# A nanobody against a YlxR family protein: greasy strands beside an acidic helix

The target is a YlxR family protein from Pseudomonadota, and the site considered here poses a mixed problem. Oily strand and loop residues want dry, well-fitted side chains, while a neighbouring helix carries acidic groups that want a charged or polar partner. A binder has to serve both at once. The one studied here is a nanobody, numbered sequentially along its chain. Both the structures and the binding outcomes below are computed from models of the two proteins together; none has been measured.

Target sequence: MTAIKHVPLRTCAGTGQKHPQSALLRFVNVQGVPTPEVMLGATRAPGRGVYVLPTPEALAAAVKRKAFANRIKTNRPPVGWDEILPFLKNR

Starting nanobody: EVQLVESGGGLVQPGGSLRLSCAASGFTGRILTAAWFRQAPGKEREFVAESTLLGITRYGASVVGRFTMSRDDSKNTVYLQMNSLRAEDTAVYYCAALGFGGGGRLGNYWGQGTLVTVSS

A model of the two together, with the target as the first chain:
Amino acid sequence: MTAIKHVPLRTCAGTGQKHPQSALLRFVNVQGVPTPEVMLGATRAPGRGVYVLPTPEALAAAVKRKAFANRIKTNRPPVGWDEILPFLKNR
Amino acid sequence: EVQLVESGGGLVQPGGSLRLSCAASGFTGRILTAAWFRQAPGKEREFVAESTLLGITRYGASVVGRFTMSRDDSKNTVYLQMNSLRAEDTAVYYCAALGFGGGGRLGNYWGQGTLVTVSS
């Protein structure tokens, strides 16, 4: 086990609040689609990412704020968009 | 509730091939992103491959051209075809997946791993 170094903070694009990077999903542009990485710290796809809390509400807010269009230059819905819609009501 | 179970590991000679499988259960809907990682004794866990719902794949530099990842969403199963195996490919291979588990929470889930030994 490697000694734990400080964990960088990132802003959640949905809520606007800062969290440890380990608490967020990183979305990257994969062939024009915002795609969340199965990510475990050190390994990243090249390029800019959008960090979002792993909740349907934060993902929906990031879409409404056009975070993916603004930061990773794609207007396409993120991977999983159709799957989050049932969870946005009465949660 | 969510389970990922790897299989297909074993002993293989250098230059050989092996196919790993990862059977997933307990997710709500399809797995959004699936991945393979590996960990050799005394080393940190290494990214091997990932695949999206759209079938787009990415590979680690050490395996590109030799390993092929695929998904069968009808069986909720993820595969890793490993060709031209080398001694340095010896590791425990882990399946990982991002998806909706119980309560609708989006999360990363991991299997327990399957051992691949490439004897030299």

In the starting model, the nanobody's Arg30 forms a salt bridge with target Glu83, while Leu32, Leu53, Leu54, Ile56 and Leu98 cover target valines, Leu25 and Pro36. Each candidate below is compared with the reference, meaning the best design so far.

## CDR3 and CDR2 on the strands

Q: In CDR3, Leu106 packs against the target's Leu25 and Pro54. Relative to the starting design, is the Leu106Ala candidate a tighter or a looser binder?

A: Tighter, by prediction, so Ala106 carries forward into the reference. The modelled alanine forms a backbone-to-backbone hydrogen bond with Pro54, and nearby Arg105 now touches Thr55. The smaller side chain probably lets the loop sit closer.

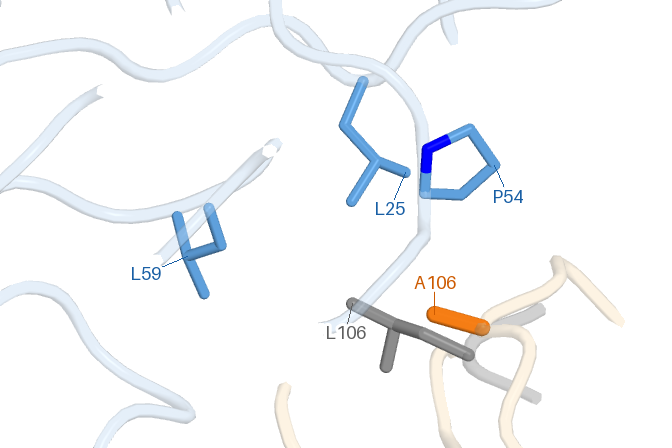
Leu106Ala in close-up, with the old side chain gray, the new one orange and target residues Leu25, Pro54 and Leu59 blue. Dashes in these pictures mark polar contacts in a single prediction; the text counts only contacts that most of the models share.

Q: Ile56 in CDR2 lies against target Val30, Gln31 and Val33. Is the Ile56Phe candidate worth pursuing for binding?

A: Not for binding; the predicted affinity is about unchanged, and the reference stays as it was. Phe56 has no lasting contact with the target in the model, though Leu32 picks up Val79. The ring may simply be too large to settle where isoleucine did.

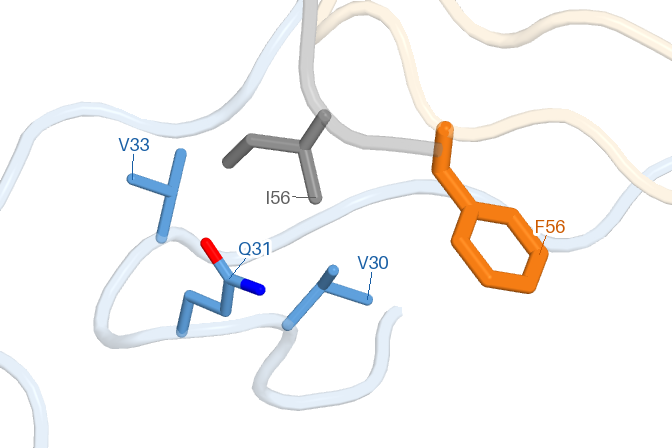
Ile56Phe in close-up, beside target residues Val30, Gln31 and Val33.

## The acidic helix and the outer loops

Q: Phe100 in CDR3 nestles among target Pro56, Glu83, Ile84 and Phe87. What is the expected effect of Phe100Lys on binding?

A: It is expected to diminish binding, and the reference keeps Phe100. The model offers no trustworthy placement for the lysine. A likely reason is that a charged chain is a poor substitute for an aromatic ring among mostly oily neighbours, even with Glu83 close by.

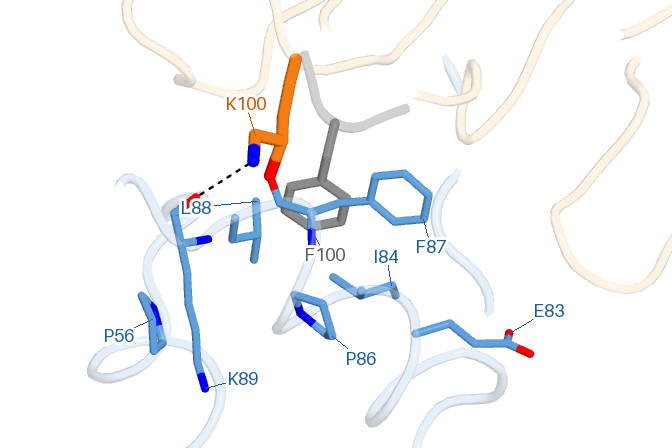
Phe100Lys in close-up, near target residues Pro56, Glu83, Ile84 and Phe87.

Q: Arg30 in CDR1 forms a salt bridge with target Glu83. Relative to the reference, does Arg30Gln make a tighter or a looser binder?

A: Much looser, the prediction says, so Arg30 stays. No dependable pose emerges for the glutamine. It is polar but uncharged, so it cannot replace the salt bridge, which probably accounts for at least part of the loss.

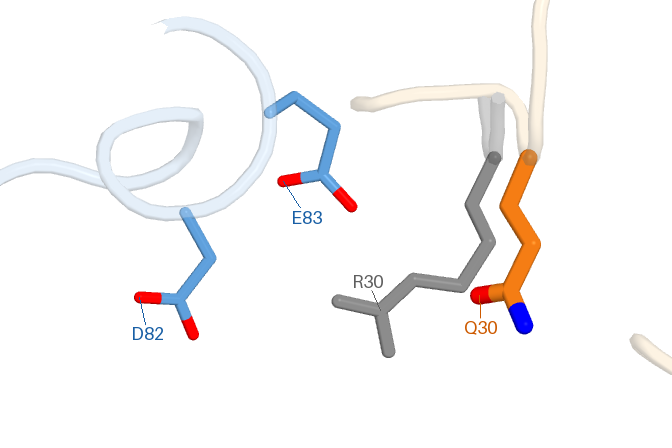
Arg30Gln laid onto the earlier design's pose, beside target residues Asp82 and Glu83.

Q: Asn108, late in CDR3, rests on target Val38. Is the Asn108Asp candidate worth pursuing?

A: No, it is predicted to bind far worse, and it is dropped. The aspartate's position cannot be modelled reliably. The two side chains are similar in size, so the added negative charge, unwelcome beside an oily valine, is the likelier culprit.

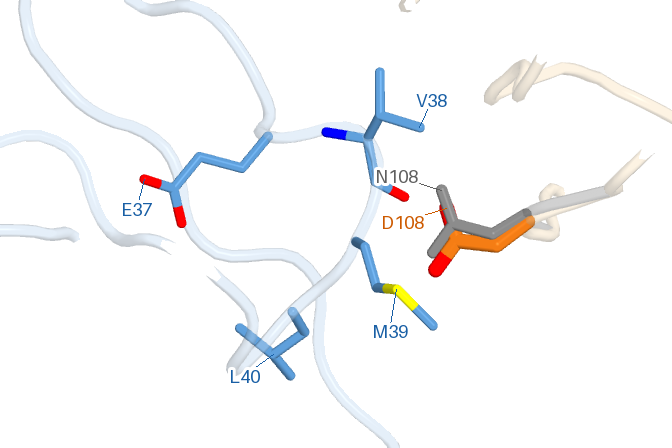
Asn108Asp laid onto the earlier design's pose, near target residues Glu37, Val38, Met39 and Leu40.

Q: Arg58, at the end of CDR2, packs against target Ala45. What should we expect Arg58Tyr to do to binding?

A: It is expected to weaken binding severely, and Arg58 is retained. The model gives no firm position for the tyrosine. The mutation removes a positive charge, but a single contact with an alanine does not explain so large a drop.

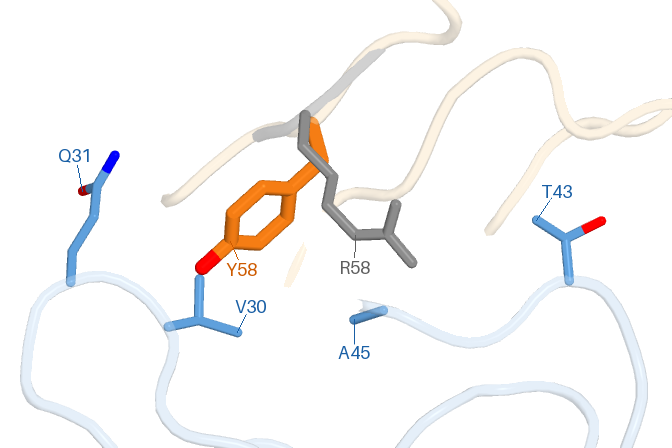
Arg58Tyr laid onto the earlier design's pose, near target residues Val30, Gln31, Thr43 and Ala45.

## CDR2 over Thr35 and Val30

Q: Thr52 in CDR2 packs on target Thr35. Relative to the reference, is the Thr52Asn candidate tighter or looser?

A: Tighter, according to the prediction, and Asn52 joins Ala106 in the reference. Asn52 keeps the packing on Thr35 and adds a hydrogen bond to it. That matched pair of polar groups is the plausible source of the gain, although Leu54 loses Val79 and Phe100 loses Phe87.

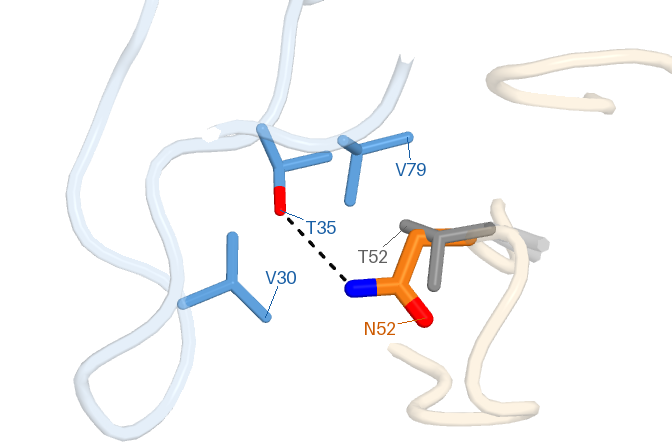
Thr52Asn in close-up, beside target residues Val30, Thr35 and Val79.

Q: With Asn52 in place, Ile56 touches target Val30 and Gln31. Is Ile56Phe worth pursuing on this new background?

A: Not for binding; it is again predicted to be about level, and Ile56 remains. Phe56 now packs on Gln31 alone, while Arg58 gains a salt bridge with Glu37. These changes may offset each other.

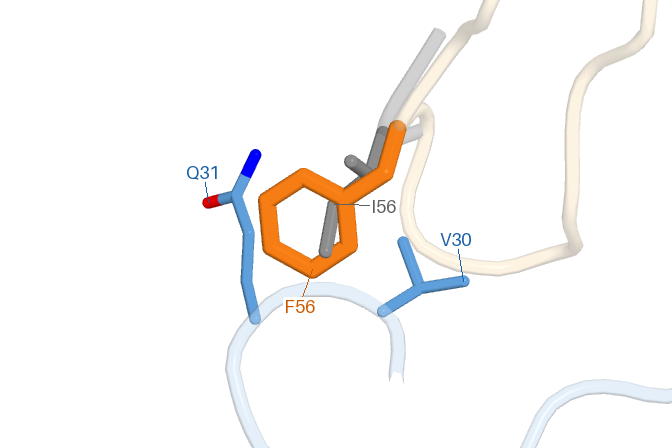
Ile56Phe in close-up on the Asn52 background, with target residues Val30 and Gln31.

## CDR1, from Glu83 to Pro36

Q: Arg30 still bridges to target Glu83. What is the expected effect of Arg30Glu on binding?

A: A large loss is expected, and the reference is unchanged. The glutamate has no reliable modelled pose. Here the reason seems plain: a negative side chain facing acidic Glu83 should be repelled where arginine was attracted.

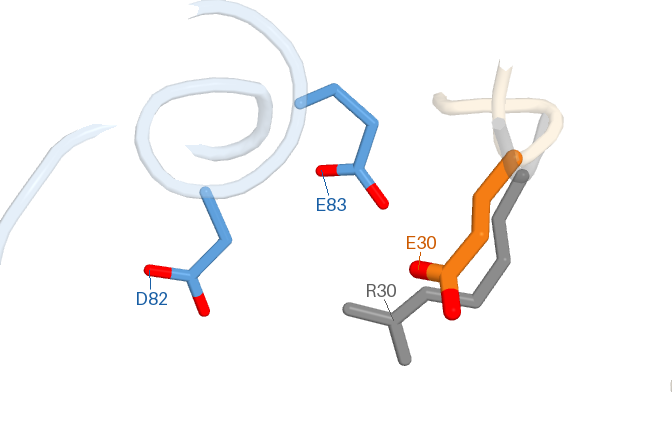
Arg30Glu laid onto the earlier design's pose, beside target residues Asp82 and Glu83.

Q: Leu32 in CDR1 covers target Pro36, Val79, Gly80 and Glu83. Does Leu32Pro give a tighter or a looser binder than the reference?

A: Far looser, by prediction, so Leu32 stays. The proline cannot be placed with any confidence. Proline is smaller than leucine and restricts the backbone, so it may cost both the oily cover and the shape of the loop.

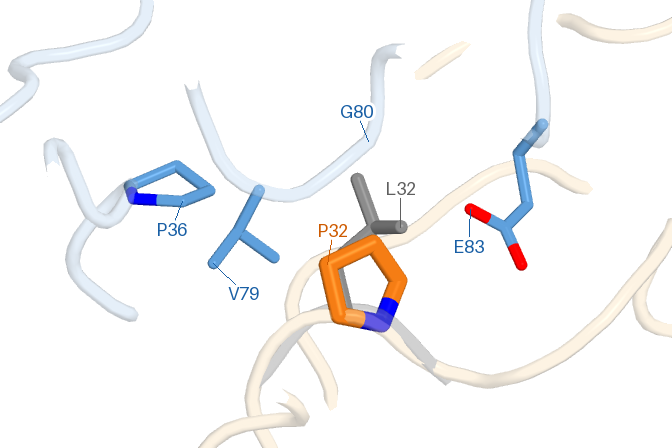
Leu32Pro laid onto the earlier design's pose, near target residues Pro36, Val79, Gly80 and Glu83.

Q: Thr33 in CDR1 uses its side chain to hydrogen-bond the backbone of target Pro36, and it also packs on Val38. Is the Thr33His candidate worth pursuing?

A: No, it is predicted to bind worse, and Thr33 is kept. His33 still packs on Val38, but the hydrogen bond is gone, and Ala35 and Phe37 both lose their hold on Val38. The bulkier ring probably crowds this small spot.

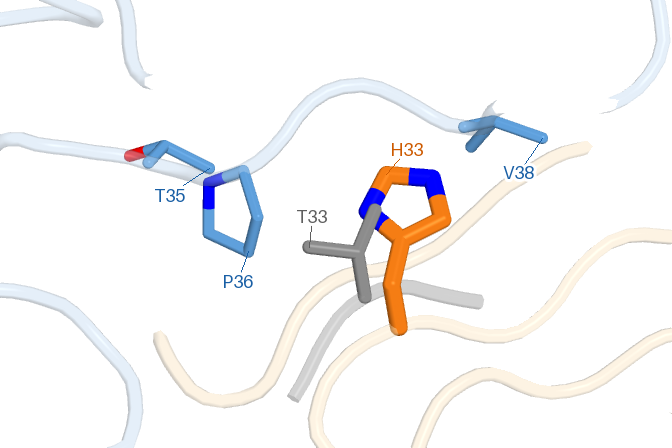
Thr33His in close-up, beside target residues Thr35, Pro36 and Val38.

## Leu98 at the centre of CDR3

Q: Leu98 packs on target Leu25 and Pro36. What effect should Leu98Ser have on binding?

A: It is expected to reduce binding, and the reference keeps Leu98. Ser98 makes only slight contact with Pro36 and Val38. Ala106 moves onto Leu25, but Leu32, Phe100 and Arg105 each lose a contact. A small polar side chain is probably a poor filler for an oily patch.

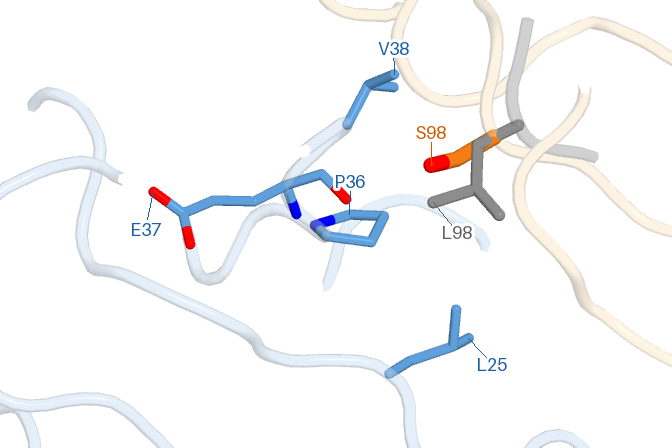
Leu98Ser in close-up, near target residues Leu25, Pro36, Glu37 and Val38.

## Back to the Glu83 corner

Q: Arg30's salt bridge with target Glu83 is in question once more. Relative to the reference, is Arg30His tighter or looser?

A: Neither; the predicted affinity is about the same, and Arg30 stays in the reference. His30 packs on Glu83 without a modelled salt bridge. Histidine can carry a positive charge, which may be why it is tolerated.

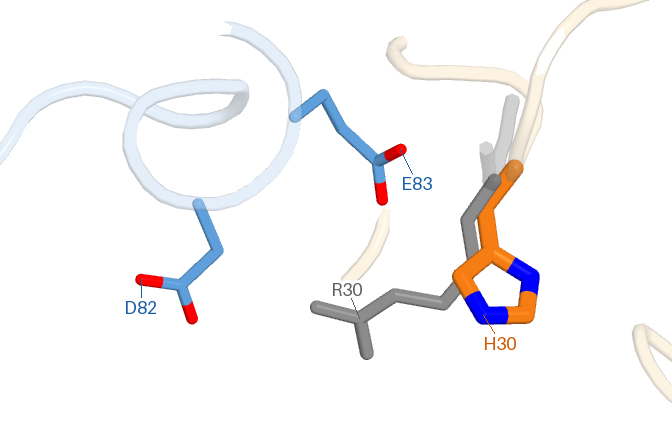
Arg30His in close-up, beside target residues Asp82 and Glu83.

Q: Lysine keeps arginine's positive charge at the position facing Glu83. Is the Arg30Lys candidate worth pursuing?

A: Not for binding, since the prediction puts it about even with the reference, which does not change. Lys30 packs on Glu83, though no salt bridge is modelled. Keeping the positive charge near an acidic residue probably preserves most of what matters.

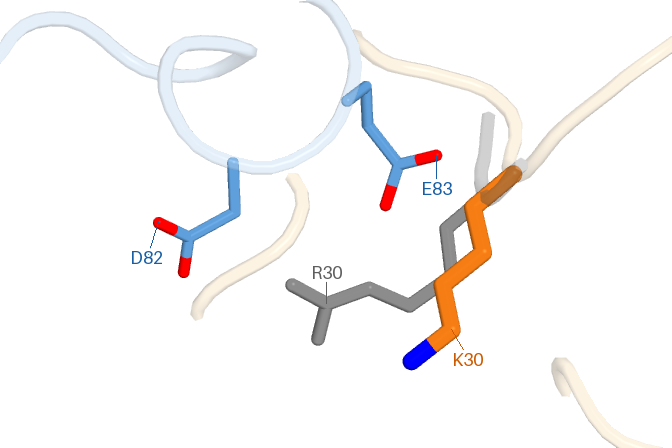
Arg30Lys in close-up, beside target residues Asp82 and Glu83.

Q: Phe100 packs on target Pro56, Glu83 and Ile84. What is the expected effect of Phe100Val?

A: Weaker binding is expected, and Phe100 remains. Val100 finds no stable partner on the target. Arg105 also loses Pro54 and Thr55, and Ala106 loses its backbone hydrogen bond. Valine is oily but probably too short to fill the ring's place.

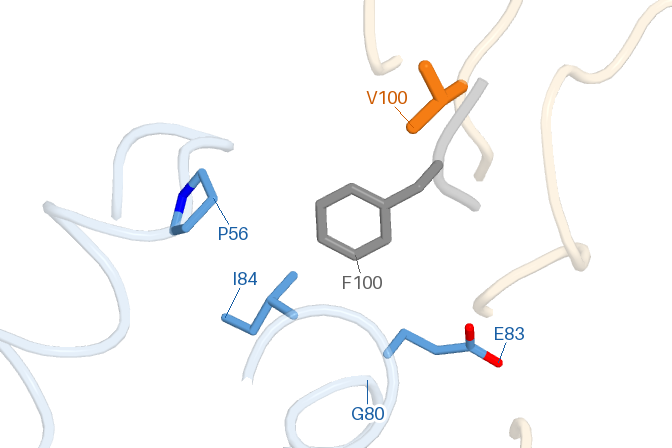
Phe100Val in close-up, near target residues Pro56, Gly80, Glu83 and Ile84.

## Leu25, Val79 and Pro54

Q: Leu98 sits on target Leu25 and Pro36. Does Leu98Tyr bind more tightly or more loosely than the reference?

A: Much more loosely, in the prediction, so Leu98 stays. Tyr98 reaches Leu25 and Val38, but the whole pose shifts. Thr33 loses its hydrogen bond to Pro36, and Ala35 and Phe37 come away from Val38. The larger side chain probably pushes its neighbours out of place.

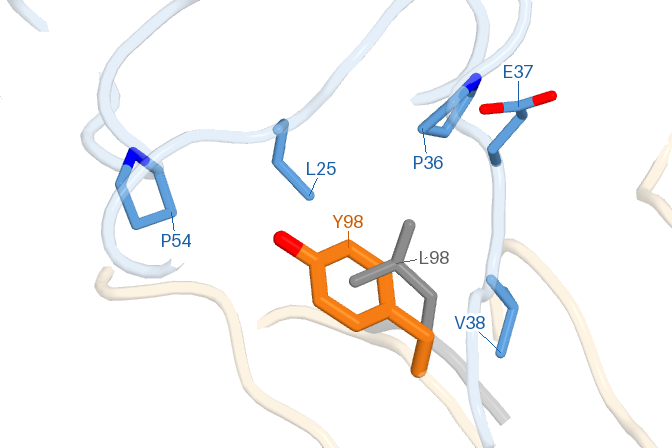
Leu98Tyr in close-up, near target residues Leu25, Pro36, Glu37, Val38 and Pro54.

Q: Leu53 in CDR2 packs on target Val79. Is the Leu53Tyr candidate worth pursuing?

A: Yes, it is predicted to bind better, and Tyr53 joins Ala106 and Asn52 in the reference. Tyr53 keeps Val79, packs on Glu83, and hydrogen-bonds to both Glu83 and the backbone of Gly80. An aromatic ring with a polar end appears to suit this border between oily and acidic surface.

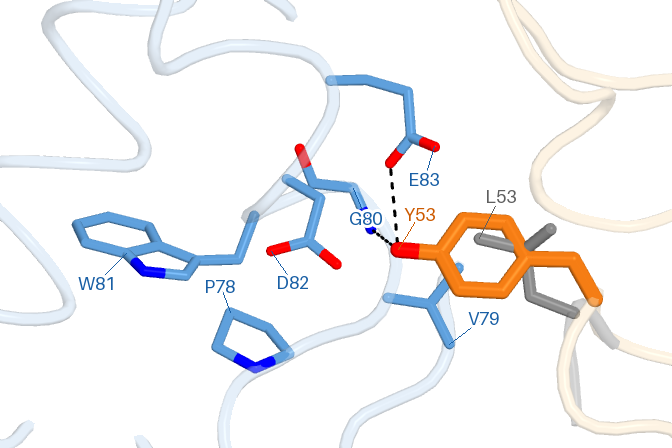
Leu53Tyr in close-up, near target residues Val79, Gly80, Asp82 and Glu83.

Q: Ala106 holds target Pro54 through a backbone-to-backbone hydrogen bond. What would Ala106Leu, which restores the starting residue, be expected to do?

A: It is expected to diminish binding greatly, and Ala106 is kept. Leu106 packs on Leu25 and Pro54 again, but the backbone bond disappears, as do Arg30's salt bridge with Asp82 and Leu32's contact with Pro36. The extra bulk probably costs more than its oily contacts return.

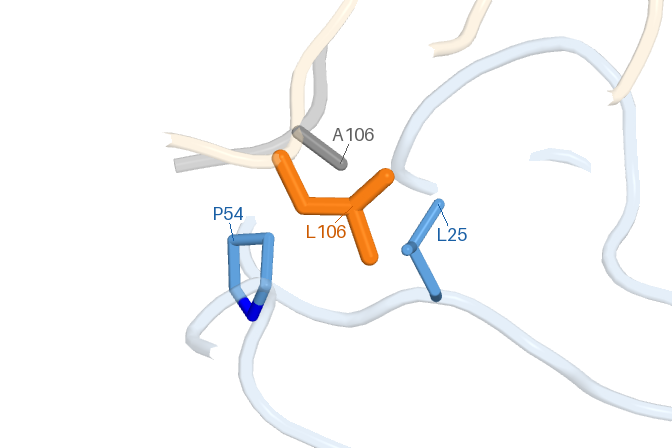
Ala106Leu in close-up, beside target residues Leu25 and Pro54.

## The best design and what the target wants

The overall best is the starting nanobody with Thr52Asn/Leu53Tyr/Leu106Ala. It is predicted to bind far better than the start, though its modelled interface carries only moderate confidence.

Final nanobody: EVQLVESGGGLVQPGGSLRLSCAASGFTGRILTAAWFRQAPGKEREFVAESNYLGITRYGASVVGRFTMSRDDSKNTVYLQMNSLRAEDTAVYYCAALGFGGGGRAGNYWGQGTLVTVSS

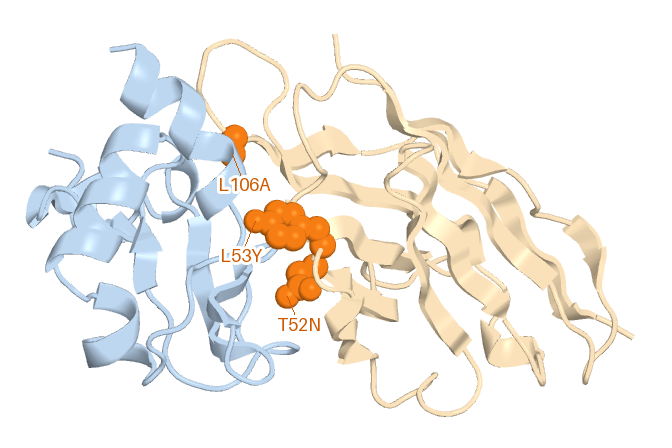
The whole final complex, target pale blue and nanobody pale orange, with the side chains that differ from the start as orange spheres.

The predictions favor a positively charged or histidine side chain at position 30, facing Glu83 and Asp82; neutral glutamine and negative glutamate both fare far worse. Next to it, they favor tyrosine at 53, which serves Val79, Gly80 and Glu83 together, and phenylalanine at 100, where neither lysine nor valine holds up.

On the oily strands, leucine at 98 does better than either a small polar residue or a large aromatic one, and leucine at 32 does better than proline. Small side chains suit two spots: threonine at 33, bonded to Pro36, and alanine at 106, beside Pro54. Asparagine at 52 pairs well with Thr35. Position 56 is forgiving, with isoleucine and phenylalanine about equal on both backgrounds tried.

What to avoid is a negative charge at 30 or 108, and added bulk at 33, 98 or 106. Arginine at 58 is also best left alone where tyrosine is the alternative, though the modelled contacts do not say why.